The binder covers a mixed surface on its target, a SnoaL-like domain-containing protein: a helix with exposed nonpolar patches, neighbouring strands bearing several valines, and loops rich in polar and charged side chains. The binder is a nanobody, and it meets this surface mainly through its CDR3 loop, with help from the other CDRs and the framework.

Target sequence: MTQDRKNDVITYLTALERGQPDVARALCAATATVWHNDGKGDKTLDEYFAGLNVQIATYDSIRYDITRQLSQASGVLQQHVVRVVTKNGERGGVYAAVYFGFDDVGLIDRIEAYANYIPDGQNG

Starting nanobody: QVQLVESGGGLVQPGGSLRLSCAASGFTINDKEMYWVRQAPGKGPEWLSHMEAGSDKTKYTDSVKGRFTISRDNAKNTLYLQMNSLKPDDTAVYYCVAFKLFQIGMDYWGQGTQVTVSS

Structure prediction before any mutation:
């Protein structure tokens, strides 16, 4: 994977930080699938963005603090912490490792996310 | 297994009222951030209201503020949406959604209930 794919992941996440999920969706292949470590298996892109659009609208801010990006020919593995502030003023961090797969034309066609939530108040 | 079942939709004239119910099973409704969401034909989902886990704090999107009221009955494990002063623009499928707080992309949706507001 070239620096261009690492930058493509950043562009995708920046759209989410800006509250622009339609921009992020446009960076994905229509046949893309999304998986999380929640026991529910794969979601279609439509299923994923339906939930994401709603969830993002309930947050005051989202920030991806990227700690590491590793690339290979067809994908990027990224470690980050998602910093979230809700419209009610609650704060938290989601520690995640996420694989982004790409098709031959450079669209995201797979997202695999491993995530663990640590509330801010419990870490002092 | 987690299930959310919406009911109470129907056909109503402009200015009318409906009360939607969302019966939850497989989890305690007070433990989740609970949401009402609607989707009109050909449009993306629109967040309307939510209720915080473990509290009575609520929020509303501007287009429904003052007309819609979210509430929860913990004894019945049921979420409600009271919709007053309905407008044709409120026509949509209405969904009950549970999110685990801060875990983006981890959500449960009901099957939805149709609300049609027509003169």
């Amino acid at each position: 994977m070239t620096q261009d794919r690492k930058n493509d992941v950043i562009t995708y996440l920046t759209a989410l930080e800006r509250g622009q999920p339609d921009v992020a969706r446009a960076l994905c292949a229509a046949t893309a699938t999304v998986w999380h470590n929640d026991g529910k298996g794969d979601k279609t892109l439509d299923e994923y963005f339906a939930g994401l659009n709603v969830q993002i609208a309930t947050y005051d801010s989202i920030r991806y603090d990227i700690t590491r990006q590793l690339s290979q020919a067809s994908g990027v593995l990224q470690q980050h912490v998602v910093r979230v502030v809700t419209k009610n003023g609650e704060r938290g961090g989601v520690y995640a490792a996420v694989y982004f797969g790409f098709d031959d034309v450079g669209l995201i066609d797979r997202i695999e996310a491993y995530a663990n939530y640590i509330p801010d108040g419990q870490n002092g | 297994q987690v299930q959310l079942v919406e009911s109470g939709g129907g056909l109503v004239q402009p200015g009318g009222s409906l009360r939607l119910s969302c019966a939850a099973s497989g989890f305690t409704i007070n433990d989740k951030e609970m949401y009402w969401v609607r989707q009109a034909p050909g449009k993306g989902p629109e967040w309307l209201s939510h209720m915080e886990a473990g509290s009575d704090k609520t929020k509303y999107t501007d287009s429904v503020k003052g007309r819609f009221t979210i509430s929860r009955d913990n004894a019945k494990n049921t979420l409600y949406l009271q919709m007053n002063s309905l407008k044709p623009d409120d026509t949509a499928v209405y969904y009950c959604v549970a999110f685990k707080l801060f875990q983006i992309g981890m959500d449960y949706w009901g099957q939805g209930t149709q609300v049609t507001v027509s003169s």

Residues are numbered sequentially along each chain, not by an antibody scheme. Every structure and outcome here comes from computation, and none from measurement. Each variant is made from the running best, initially the starting nanobody, and all changes are in the binder.

## Variant 1: D31→K, K32→Y, I104→V

In CDR1, neither D31 nor K32 has a lasting contact with the target. In CDR3, I104 rests against target Y59 and V82.

Together the changes are predicted to boost binding, and this variant becomes the running best. K31 and Y32 form no persistent contacts, and the smaller V104 keeps only target Y59. Binder Y35 now lies against target V54 and A57 and hydrogen-bonds to T58 instead of packing on it. Better seating on the helix may explain the gain, though no single change can be credited.

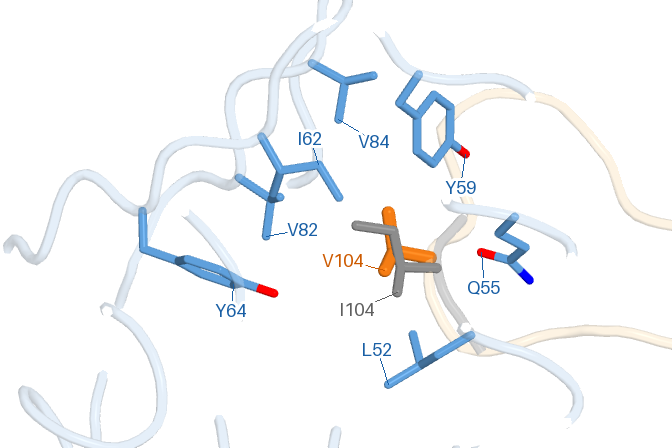
I104→V near target Y59, I62 and V82, with the old side chain gray, the new one orange and target residues blue. Each close-up shows one of several predicted models, with close polar atoms joined by dashes; the text goes by what most predictions agree on, which may be fewer bonds.

## Variant 2: F99→M

The ring of F99, in CDR3, covers V54, Q55 and T58 on the target helix.

Methionine here is predicted to diminish binding. It touches target G51, V54 and Q55 but leaves T58, while binder Y35 shifts its packing from target A57 to T58. A flexible chain probably fills this space less well than a broad, rigid ring.

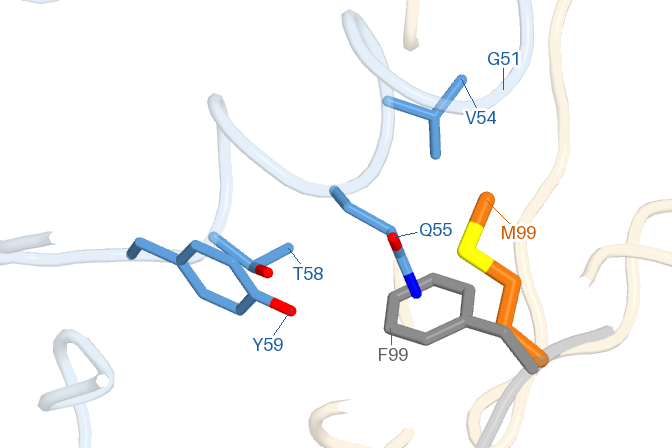
F99→M beside target G51, V54, Q55 and T58.

## Variant 3: Y35→F, V97→W, F99→T

These positions all face the target helix. Y35 contacts its V54 and A57 and hydrogen-bonds to T58, V97 grazes V54, and F99 covers V54, Q55 and T58.

The combination is predicted to be harmful. W97 reaches target V54 and Q55, T99 hydrogen-bonds to Q55, and F35 merely leans on T58. The added bulk apparently fails to make up for the missing hydroxyl at 35 and ring at 99, although it could also be part of the problem.

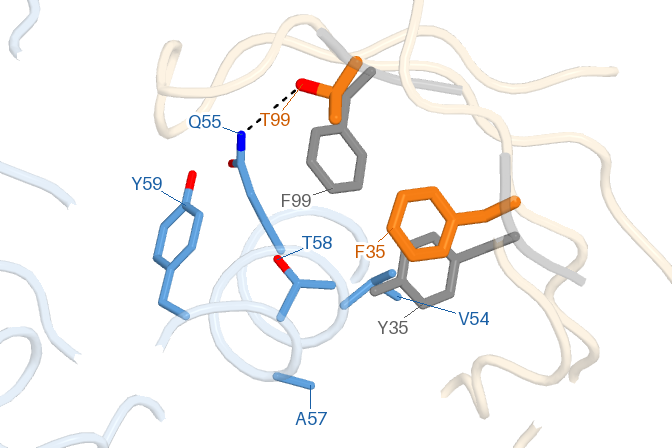
Y35→F and F99→T along target V54, Q55, A57 and T58.

## Variant 4: K100→Q, F102→Y, G105→D

K100 only brushes target Y59. F102 nestles among target V84, T86, E90, R91 and G92, with a backbone hydrogen bond to Y59. The backbone of G105 bonds to target K43 and Q55.

These changes are predicted to diminish binding sharply, and the nanobody can no longer be placed reliably. There are no new contacts to interpret, but a hydroxyl on the ring at 102 or a charged side chain at 105 could plausibly crowd a close fit.

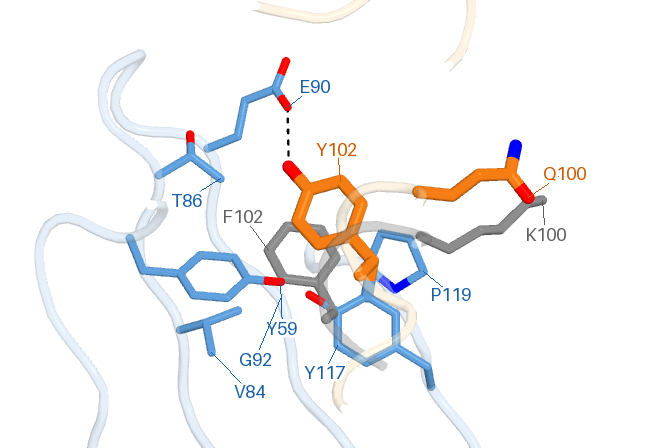
F102→Y and K100→Q with target Y59, V84, E90 and G92.

## Variant 5: E52→R, F102→Y, M106→Q

E52, in CDR2, hydrogen-bonds to target N88. F102 occupies the strand patch around target V84 and G92, and M106 lies against target H36, D38 and A115.

This set is predicted to be very harmful and leaves the binding arrangement uncertain. Tyrosine at 102 is a suspect because it recurs, but the charge reversal at 52 or the polar replacement for methionine could be responsible too.

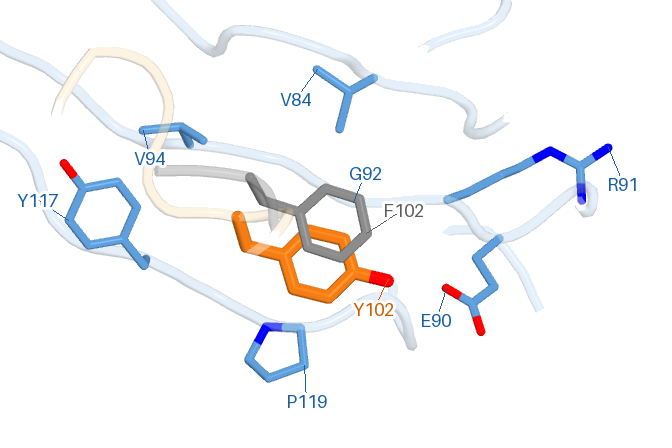
F102→Y among target V84, E90, R91 and G92.

## Variant 6: F102→N

Only F102 changes, giving up the ring that contacts target V84, T86 and E90 through G92.

Asparagine is predicted to diminish binding greatly, and no dependable model of the complex emerges. This change isolates position 102. A flat hydrophobic ring can lie against a valine and over the backbone that a glycine leaves exposed, and a small polar amide probably cannot supply that packing.

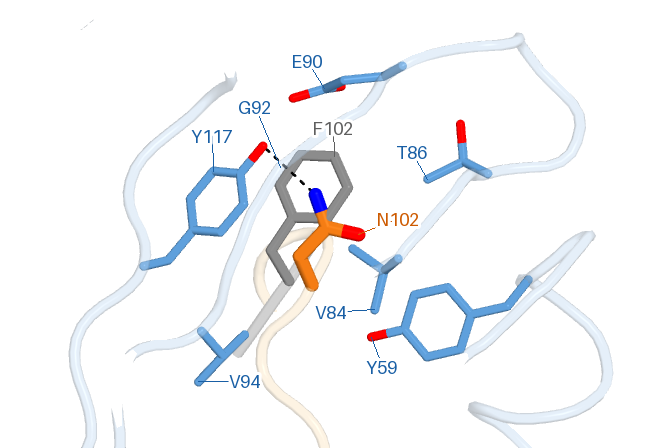
F102→N facing target V84, T86, E90 and G92.

## Variant 7: L101→V, V104→A, D107→Y

L101 touches target T86, and V104 touches target Y59. D107 forms a salt bridge with target K43, hydrogen-bonds through its backbone to K40 and sits against G51.

The prediction is that binding is greatly diminished, with no settled position for the nanobody. Trimming the nonpolar side chains may leave gaps, while tyrosine may be too large beside the helix. These possibilities cannot be separated here.

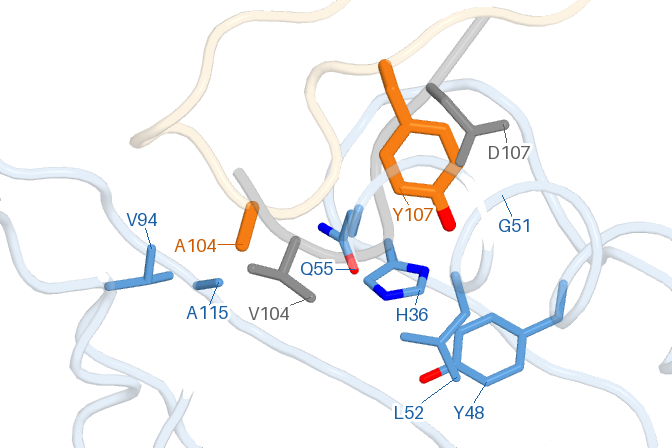
D107→Y and V104→A near target H36, Y48, G51 and Q55.

## Variant 8: F99→N, F102→P, Y108→F

Each change replaces an aromatic residue in CDR3. F99 lies on the target helix, F102 on the strands, and Y108 against target K40.

Together they are predicted to be severely harmful, and the modelled interface is too uncertain to read. Losing the ring at 102 could be enough, judging by variant 6. Proline also restricts the backbone and removes its amide hydrogen, which may distort the loop.

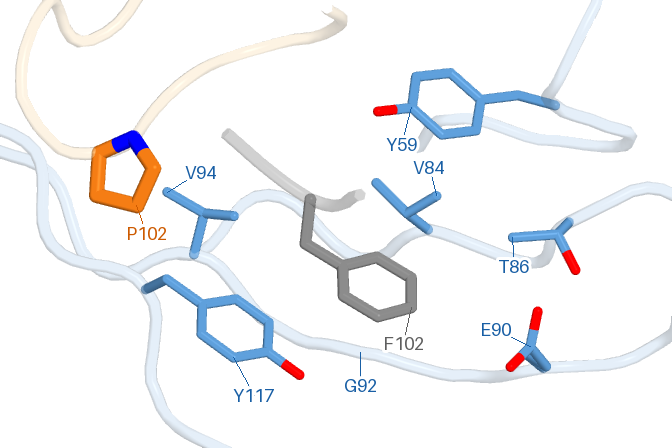
F102→P near target Y59, V84 and G92, with the variant laid onto the earlier design's pose.

## Variant 9: Y35→F, E52→D, D107→G

All of these residues make polar contacts: Y35 with target T58, E52 with target N88, and D107 with target K40 and K43.

The changes are predicted to diminish binding. F35 touches target T58 without a hydrogen bond, D52 loses N88 and sits near the like-charged E90, and G107 has no lasting partner. Binder Q103 gains a backbone bond to target Q55, but that seems too little to offset the lost polar contacts.

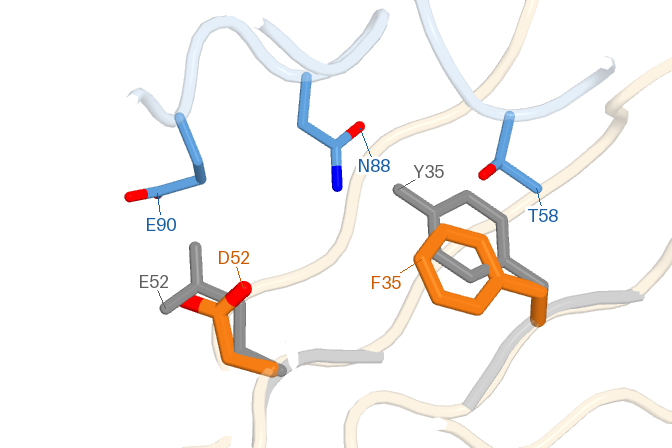
Y35→F and E52→D with target T58, N88 and E90, the old binder laid onto the new pose.

## Variant 10: Y108→F

Y108 rests against target K40, and this change removes only its hydroxyl.

It is predicted to be harmless, leaving binding about the same, so the running best keeps tyrosine. F108 still contacts target K40, and binder D107 adds a hydrogen bond to target Q55. The ring appears sufficient for packing against lysine, which suggests that the damage in variant 8 comes from its other changes.

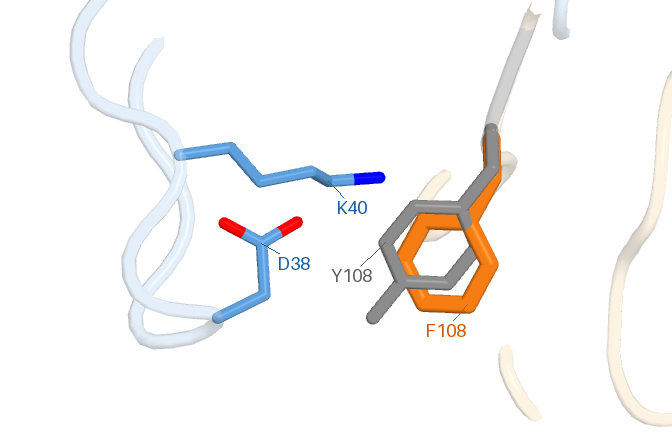
Y108→F beside target D38 and K40.

## Variant 11: Q103→I, V104→H, G105→E

In this stretch of CDR3, Q103 touches target Y117, V104 touches target Y59, and the G105 backbone bonds to target K43 and Q55.

Replacing the stretch is predicted to be highly harmful, and no trustworthy placement results. As in variant 4, an acidic side chain replaces glycine where there may be little room. Histidine could also suit the largely hydrophobic surroundings of 104 poorly.

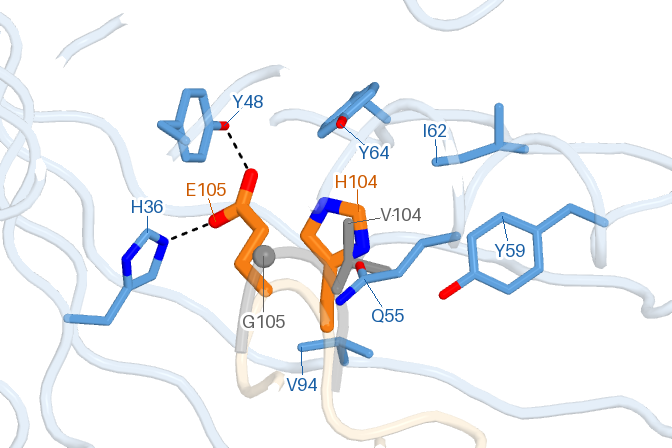
V104→H and G105→E among target H36, Y48, Q55 and Y59.

## Variant 12: L101→T

L101, just before the phenylalanine on the strand patch, leans on target T86.

Threonine is predicted to boost binding and is carried into the running best. The contact with target T86 goes, and the T101 backbone hydrogen-bonds to target Y59. Binder Q103 gains a backbone bond to target Q55, and binder M106 reaches target Y117. Because the new bonds use the main chain, the benefit probably comes from how the loop settles around a smaller, β-branched residue.

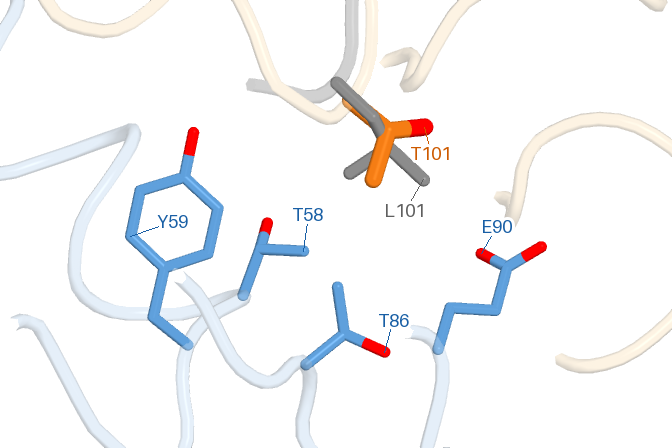
L101→T near target T58, Y59, T86 and E90.

## Variant 13: E52→S, K57→E, D107→S

E52 touches and hydrogen-bonds to target N88, while binder K57 has no regular partner. D107 contacts target K40 and G51 and pairs its charge with K43.

This combination is predicted to be helpful, and it becomes the running best. Both S52 and E57 hydrogen-bond to target N88. S107 gives up the aspartate's contacts for a backbone bond to target K43, which binder G105 releases, and V104 reaches target V82. The salt bridge is thus dispensable in this setting. A better polar fit around target N88 may contribute, but no change is tested alone.

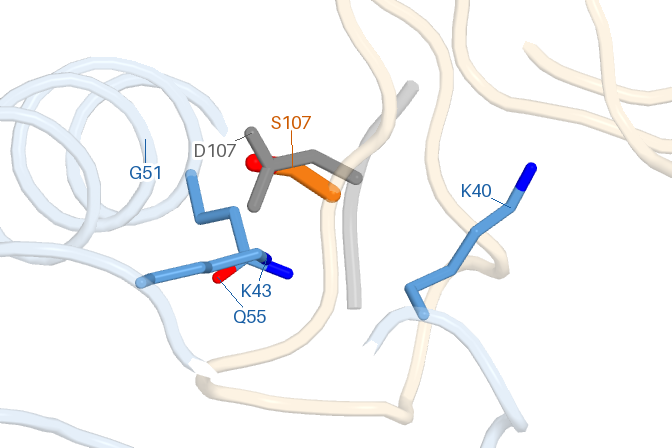
D107→S with target K40, K43, G51 and Q55.

## Variant 14: E33→I, T101→S, F102→E

E33 touches target T58 and lies near the like-charged E90. T101 bonds through its backbone to target Y59, and F102 covers target V84, E90, R91 and G92.

The variant is predicted to diminish binding drastically, and its position on the target is unresolved. Any relief from removing the charge at 33 is likely overwhelmed at 102, where glutamate both removes the ring and brings an acid toward target E90.

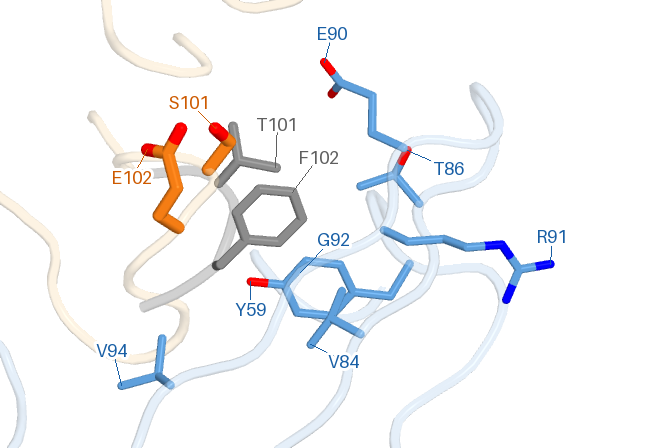
F102→E and T101→S near target Y59, V84 and E90, with the variant laid onto the earlier design's pose.

## Variant 15: G105→S

In the running best, the backbone of G105 hydrogen-bonds to target H36 and Q55.

Even this small addition is predicted to be very harmful, leaving no reliable bound arrangement. The loop probably needs either glycine's close approach or backbone angles that other residues adopt with difficulty. Both readings fit the aspartate and glutamate versions in variants 4 and 11.

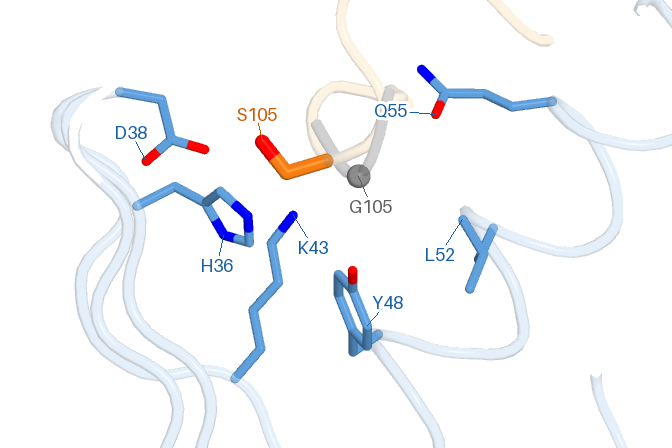
G105→S among target H36, K43, Y48 and Q55.

## Variant 16: H50→N

Binder H50, in CDR2, makes only glancing contact with target T58.

Asparagine is predicted to diminish binding markedly. N50 has no persistent target contact, and binder Y35 shifts its packing from target A57 to T58. New links from binder K31 to target D120 and from binder K59 to target N88 do not compensate. The contacts do not explain so large a loss, though histidine may support neighbouring binder side chains.

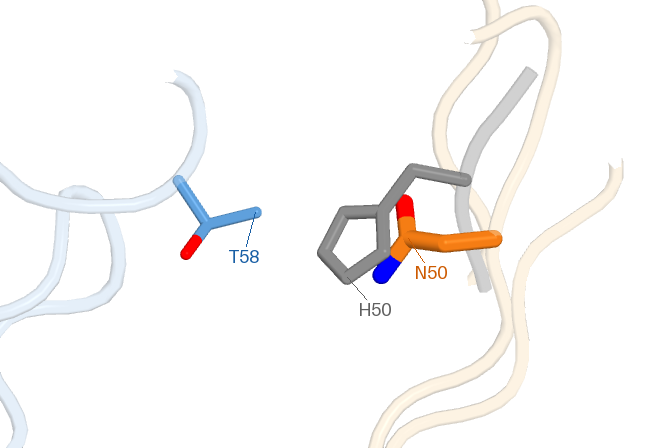
H50→N beside target T58.

## Variant 17: K31→I, Y35→F's aliphatic counterpart Y35→L, F102→L

K31 skims target D120, N123 and G124. Y35 contacts target V54 and A57 and hydrogen-bonds to the side chain and backbone of T58. F102 spans target V84 and E90 through G92.

The changes are predicted to be strongly harmful. I31 has no steady partner, L35 only rests on target T58, and L102 retains just G92. The bonds from binder E57 to target N88 and from S107 to target K43 also disappear. Hydrophobicity alone seems a poor substitute for these aromatic side chains, although their shares of the loss are unknown.

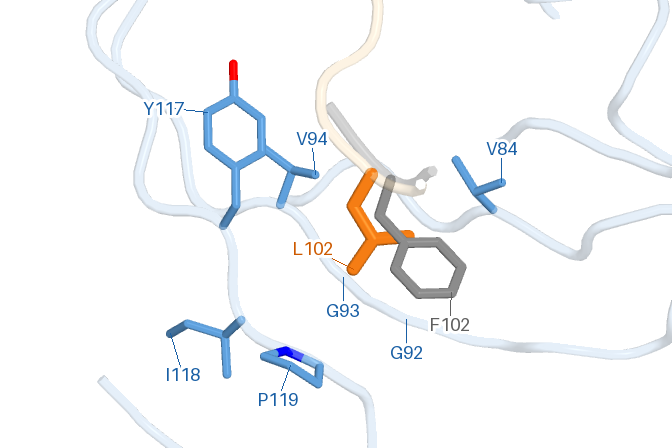
F102→L near target V84, G92, V94 and Y117.

## Variant 18: F27→L, K100→R, M106→A

F27 lies against target D120, and K100 lightly touches target Q55 and Y59. M106 fits against target H36, D38 and Y117, with a backbone bond to Q55.

This set is predicted to diminish binding substantially. R100 gains a hydrogen bond to the backbone of target I118, but L27 scarcely reaches D120 and A106 keeps only H36. The packing lost by the smaller side chains probably outweighs the new bond.

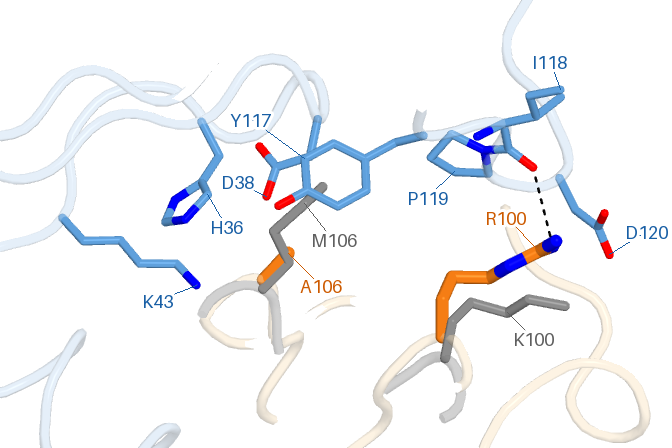
M106→A and K100→R with target H36, D38, Y117 and I118.

## The resulting design

The overall best is variant 13, which carries D31→K, K32→Y, E52→S, K57→E, L101→T, I104→V and D107→S. Together these changes are predicted to boost binding greatly over the starting nanobody, and the interface is modelled with confidence.

Final sequence: QVQLVESGGGLVQPGGSLRLSCAASGFTINKYEMYWVRQAPGKGPEWLSHMSAGSDETKYTDSVKGRFTISRDNAKNTLYLQMNSLKPDDTAVYYCVAFKTFQVGMSYWGQGTQVTVSS

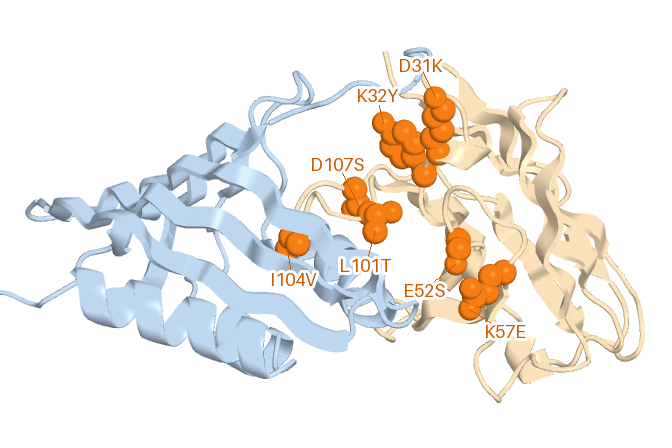
The whole final complex, with the target pale blue, the binder pale orange and side chains that differ from the start as orange spheres.

## What this target wants from a binder

The predictions favor a CDR3 that combines aromatic packing with a close backbone fit. Single changes support phenylalanine at 102 over target V84 and G92, phenylalanine at 99 on the helix, glycine at 105 beside target H36 and Q55, and threonine over leucine at 101. Either tyrosine or phenylalanine serves at 108. Outside CDR3, histidine at 50 is worth keeping despite its slight contact.

Combined changes give more tentative support to tyrosine at 35 bonding to target T58, serine at 52 and glutamate at 57 around target N88, valine at 104, and a long nonpolar side chain at 106. Framework residues V37, W47 and W109 also cover the target helix, but no variant tests them.

The predictions argue against adding a side chain at 105, replacing the rings at 99 and 102 with polar or aliphatic groups, and probably removing the hydroxyl at 35. They favor preserving that close fit while adjusting the polar contacts around it.